User: The target is a hydrogenase maturation protease from unclassified Verrucomicrobiota. Its site spans a helix face, a neighboring strand and nearby loops.

Target: MLRHGVILKVPAVFMAKALIIGYGNPLRGDDGLGWHAARRLADVAATHDAGVLTCHQLMPELAQQISEVQTVVFVDAASEGPPGRLDWRRVEPQAGPVSFTHHVSLESLLGMAKELYGRSPQAFVVSIVGETFECGEDLSPAVRAALPALVKLVDDLLAGKT

Starting nanobody: QVQLVESGGGSVQAGGSLRLSCAASGQASSILTYGWFRQAPGKEREGVAALEYGSGKTYYADSVKGRFTVSLDNAKNTVYLQMNSLKPEDTALYYCAARNSAWPLTLRPELYDYWGQGTQVTVSA

Reply: In the starting model, the nanobody's CDR1 backbone hydrogen-bonds to target Arg39 on the helix, while CDR3 runs along the target strand from Gly51 to Thr54. All structures and binding changes here are predicted, not measured.

User: CDR1 Leu32 rests against target Ala38, Arg39 and Val52. What's the binding outcome of Leu32Glu?

Reply: A predicted reduction, with no reliable pose. Glutamate probably pays a penalty for burying its charge in this largely nonpolar patch.

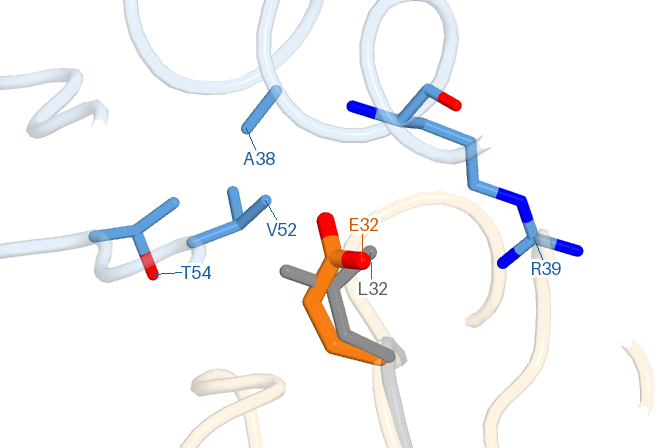
Leu32Glu overlaid on the template's pose, with the old side chain gray, the new one orange, and target Ala38, Arg39, Val52 and Thr54 blue. Each close-up shows one of several predicted models, with close polar atoms joined by dashes; the description keeps to bonds found in a majority of the models.

User: CDR3 Ala102 shares a backbone hydrogen bond with target Val52. Would the Ala102Ile variant bind less well than the starting design?

Reply: No, it is predicted to bind better, and becomes the template for further substitutions. Ile102 keeps that bond and reaches target Ala42, while binder Asn100 gains backbone pairing with target Thr54. The larger hydrophobic side chain probably fills space between helix and strand.

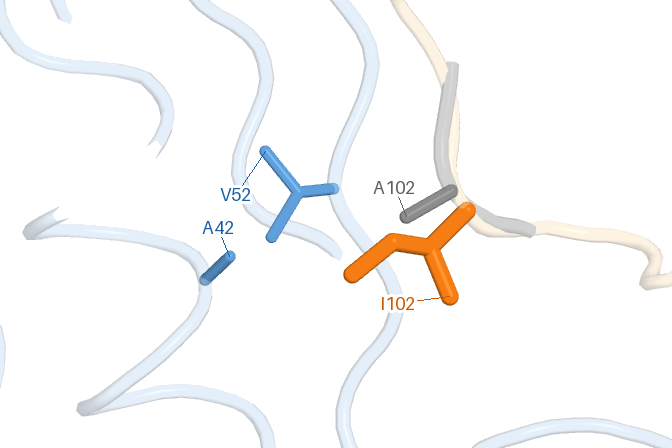
Ala102Ile beside target Ala42 and Val52.

User: CDR3 Trp103 contacts target Met15, Leu19, Gln65 and Val69. Does Trp103Leu raise, lower or preserve binding?

Reply: It sharply lowers predicted binding, leaving the pose uncertain. In this template, leucine may be too small to replace the ring's packing.

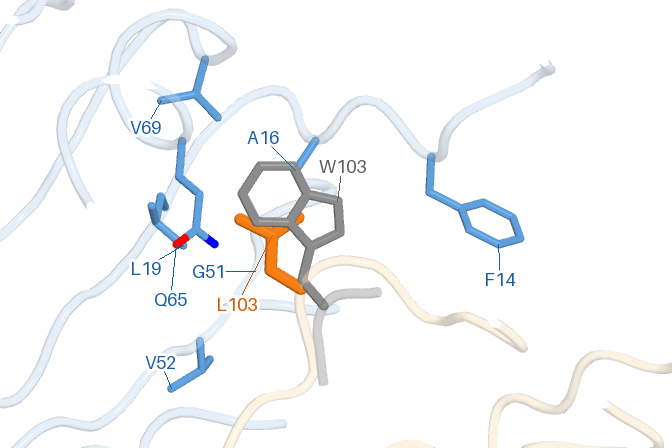
Trp103Leu with target residues including Leu19, Gln65 and Val69.

User: Binder Ser30 grazes target Trp35 and Ala38, and binder Asn100 touches target Trp35 and bonds to Thr54. Before I order Ser30Tyr/Leu32Tyr/Asn100Asp/Trp103Met, does it hurt binding?

Reply: Yes, predicted binding suffers badly, and no convincing pose emerges. Disturbed packing at binder positions 32 and 103 could contribute, but no substitution is isolated.

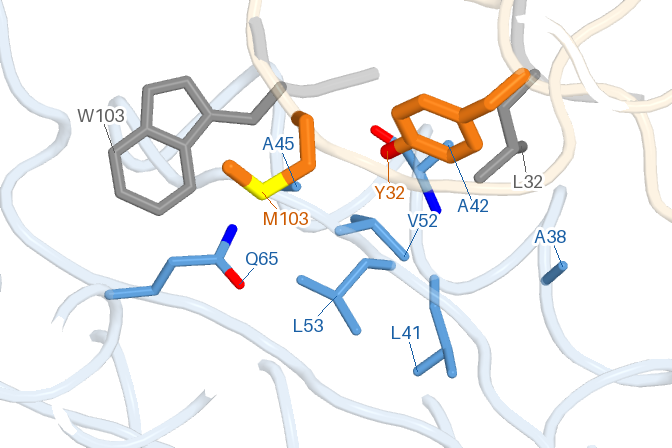
Trp103Met and Leu32Tyr overlaid on the template's pose, near target Ala38, Val52, Leu53 and Gln65.

User: The backbone of CDR1 Ala28 hydrogen-bonds to target Arg39. What comes of Ala28Gly?

Reply: A reduction in predicted binding, without a dependable pose. Glycine may loosen the loop where it meets the arginine.

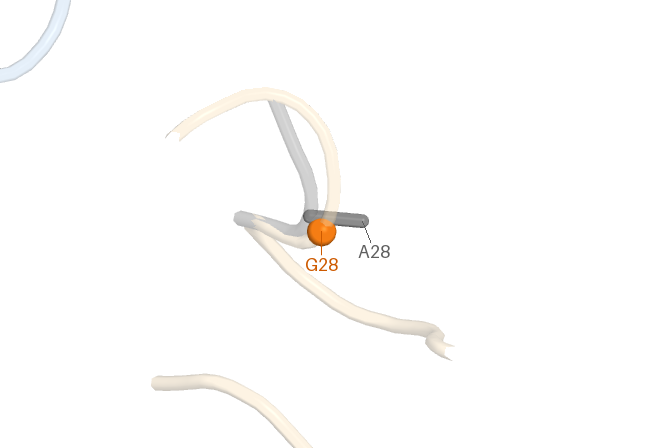
Ala28Gly overlaid on the template's pose, with no target residue close enough to draw.

User: Binder Gln27 brushes target Pro26 and Glu137, binder Gly54 skims target Asp43, and binder Tyr114 grazes target Trp35. Would Gln27Trp/Leu32Tyr/Gly54Lys/Tyr114Val bind less well than the template?

Reply: Yes, far less well by prediction, and its placement is unresolved. Losing binder Leu32's packing is a plausible cause, though the other substitutions may matter.

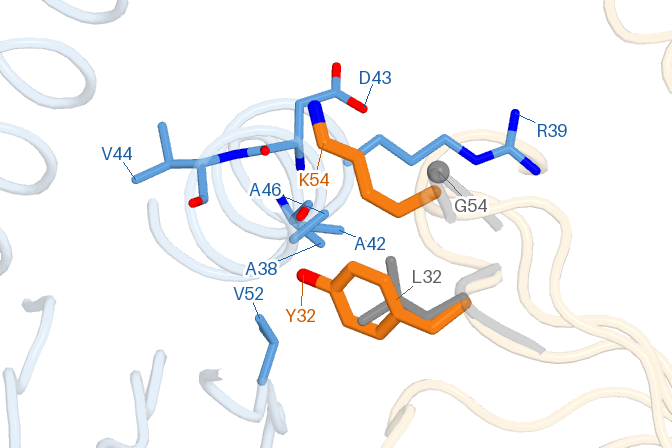
Leu32Tyr and Gly54Lys overlaid on the template's pose, near target Ala38, Arg39, Asp43 and Val52.

User: CDR1 Ile31 bonds to target Arg39 through its backbone. Indicate whether Ile31Glu raises, lowers or preserves binding.

Reply: It greatly lowers computed binding, with no trustworthy pose. Isoleucine may support the loop's shape, a job that a negative charge near the arginine would not replace.

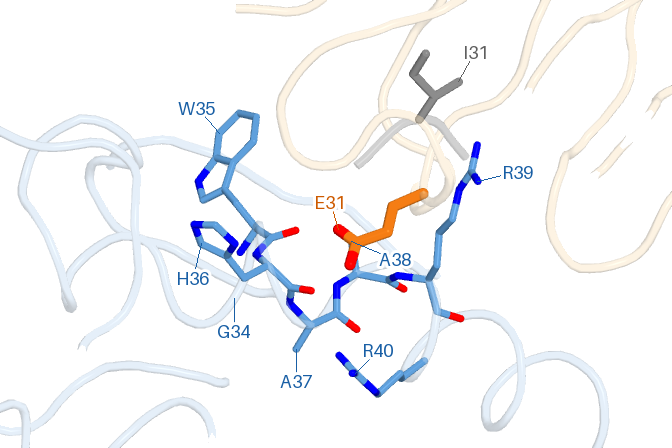
Ile31Glu overlaid on the template's pose, beside target Gly34 through Arg40.

User: Binder Ser29 bonds to target Arg39, binder Tyr53 lies against target Arg39 and Ala42, and binder Ser101 bonds to target Val52 and touches Leu53. Does Ser29Ala/Tyr53Phe/Ser101Thr/Tyr114Ile hurt binding?

Reply: Yes, modelled binding suffers severely. Most of these substitutions are conservative, and without a credible pose, contacts cannot explain the loss.

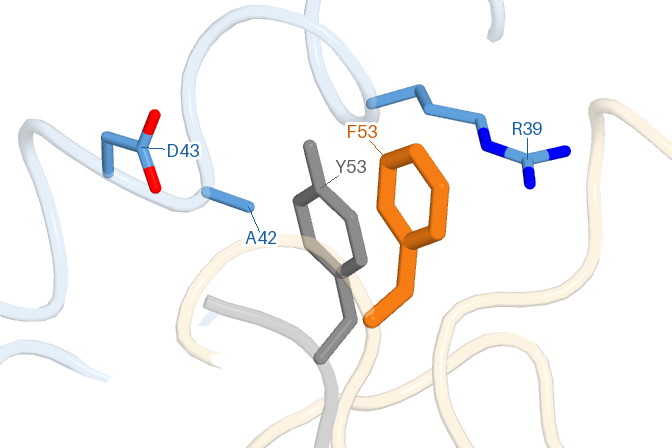
Tyr53Phe with target Arg39, Ala42 and Asp43.

User: Returning to binder Ile31 and its backbone bond to target Arg39, what's the outcome of Ile31Tyr?

Reply: A large predicted reduction, with no settled pose. Both charged and aromatic replacements fare poorly, suggesting that the loop depends on isoleucine's shape.

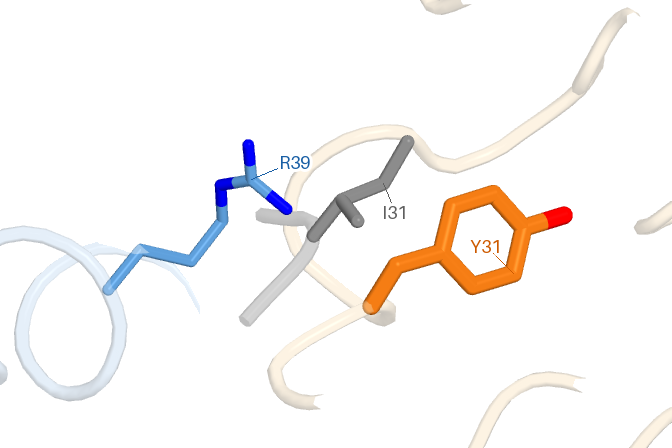
Ile31Tyr beside target Arg39.

User: CDR1 Ser29 also uses its backbone to hold target Arg39. Would Ser29Gly bind less well than the template?

Reply: No, it is expected to bind better, and becomes the new template. Gly29 keeps the bond, so the serine hydroxyl seems dispensable, though the contacts don't explain the gain.

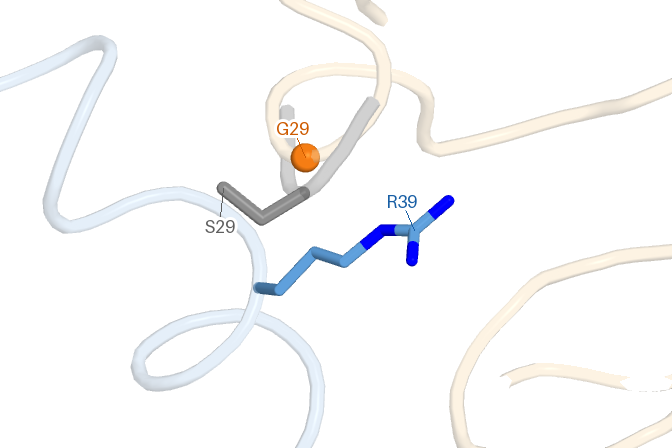
Ser29Gly beside target Arg39.

User: CDR3 Ser101 sits against target Leu53. Does Ser101Val raise, lower or preserve binding?

Reply: It lowers predicted binding. Val101 keeps that contact, but the nanobody shifts. Its Asn100 gains hydrogen bonds to target Thr54, its Tyr34 loses one to target Arg39, and its Tyr53 leaves target Ala42. A branched side chain may fit awkwardly beside the strand.

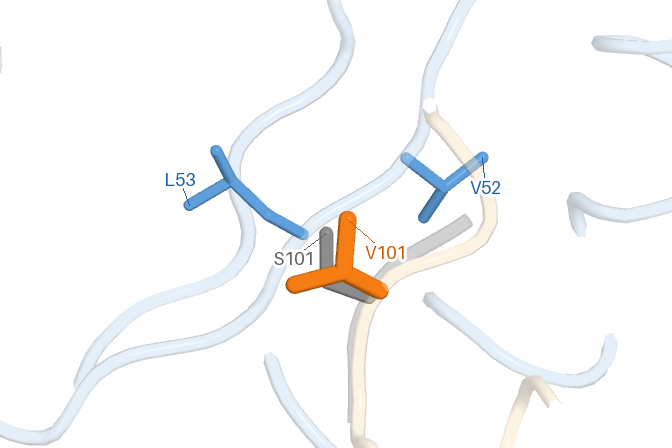
Ser101Val with target Val52 and Leu53.

User: Binder Gly29 and Tyr53 meet the target helix at Arg39, binder Trp103 now touches target Ala16, Leu19, Gly51 and Val69, and binder Leu105 has no lasting contact. Before I order Gly29Phe/Tyr53Trp/Trp103Leu/Leu105Pro, does it hurt binding?

Reply: No, it helps predicted binding greatly, and this variant becomes the template. In a shifted pose, Phe29 keeps the backbone bond to target Arg39 and adds packing against His36. Trp53 lies against target Arg39 and hydrogen-bonds to its backbone. Leu103 touches target Gly51 and Leu53, while Pro105 makes no persistent contact. Binder Ser55 gains a backbone bond to target Asp43, and binder Tyr34 loses its bond to target Arg39.

The new rings may cover the helix better, but no single substitution can take the credit. Trp103Leu alone is harmful in an earlier template, so its effect probably depends on its surroundings.

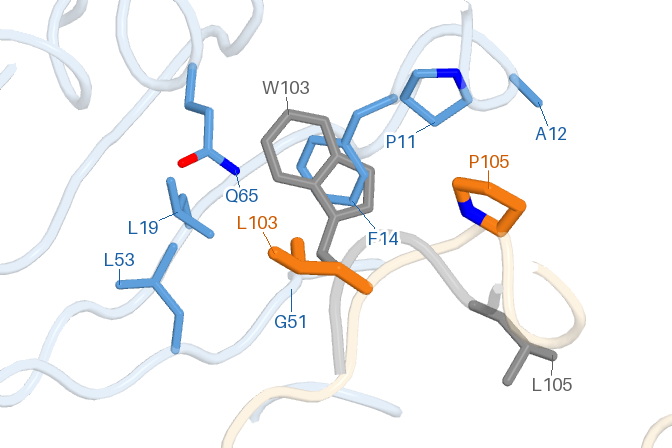
Trp103Leu and Leu105Pro with target residues including Phe14, Leu19, Gly51 and Leu53.

User: CDR1 Ser30 now rests on target Trp35. What's the binding outcome of Ser30Asn?

Reply: A steep predicted reduction, with the pose in doubt. There may be room only for a small side chain beside that ring.

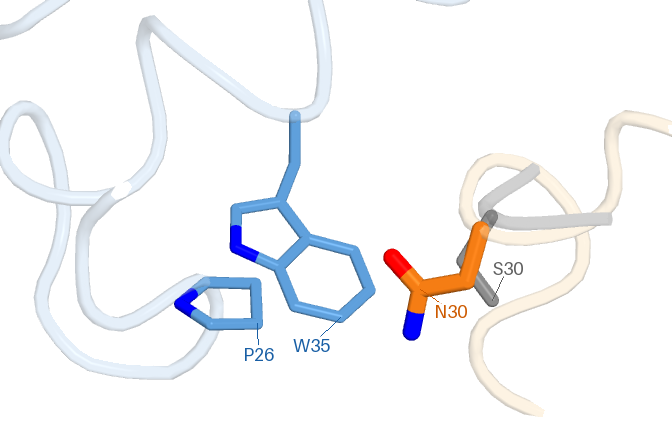
Ser30Asn with target Pro26 and Trp35.

User: Binder Ser101 still touches target Leu53. Would Ser101Tyr bind less well than the template?

Reply: Yes, much less well in the prediction, which yields no clear pose. As with valine, extra bulk probably disturbs CDR3's fit along the strand.

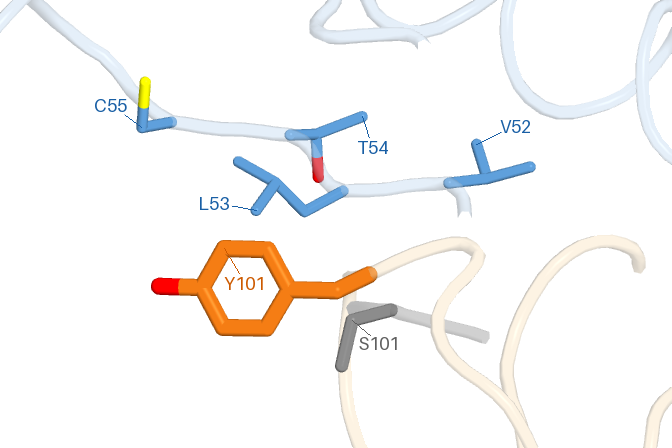
Ser101Tyr overlaid on the template's pose, beside target Val52 through Cys55.

User: CDR1 Thr33 has no consistent target contact. Indicate whether Thr33Ser raises, lowers or preserves binding.

Reply: It strongly lowers predicted binding. Ser33 makes no steady contact either, yet binder Ala28, Phe29 and Ile31 lose their backbone bonds to target Arg39. Threonine's methyl group may help brace the loop.

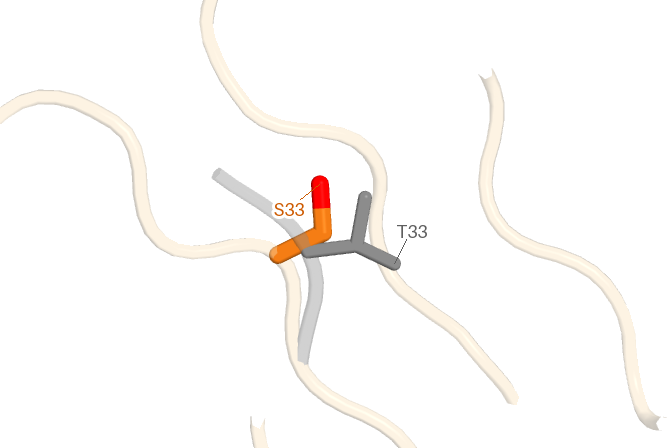
Thr33Ser with the template overlaid on the new pose, and no target residue close enough to draw.

User: Which design is best overall?

Reply: The one carrying Ser29Phe/Tyr53Trp/Ala102Ile/Trp103Leu/Leu105Pro. It has a confidently modelled interface and is predicted to bind far better than the start.

Final sequence: QVQLVESGGGSVQAGGSLRLSCAASGQAFSILTYGWFRQAPGKEREGVAALEWGSGKTYYADSVKGRFTVSLDNAKNTVYLQMNSLKPEDTALYYCAARNSILPPTLRPELYDYWGQGTQVTVSA

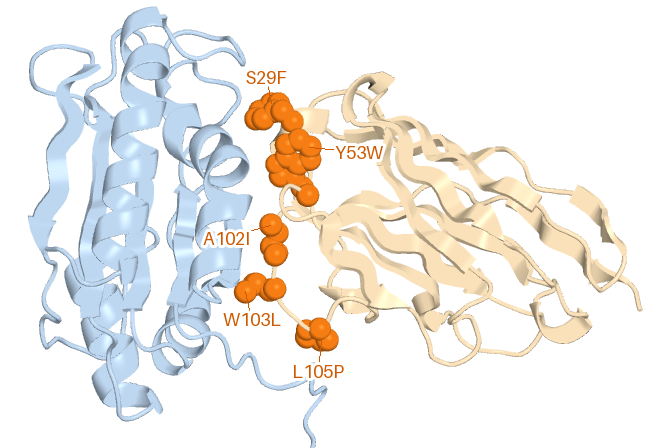
The final complex, with the target pale blue, the binder pale orange, and side chains that differ from the start as orange spheres.

User: What does this target want from a binder?

Reply: The predictions favor a CDR1 whose backbone holds target Arg39, aided by framework Asn74. That means keeping binder Ala28, Ile31 and Thr33, probably for loop shape, along with small Ser30 against target Trp35 and hydrophobic Leu32 between helix and strand.

They also favor CDR3 backbone pairing with target Val52 and Thr54, using binder Asn100, a small Ser101 and a larger hydrophobic residue at 102. Aromatic Phe29 and Trp53 against the helix are favored together with Leu103 and Pro105, with support only as a set.

In the binder, the predictions argue against negative charge at 31 or 32, tyrosine at 31, glycine at 28, added bulk at 30 or 101, and shrinking Trp103 on its own. Even trimming Thr33, which has no steady target contact, is predicted to be costly.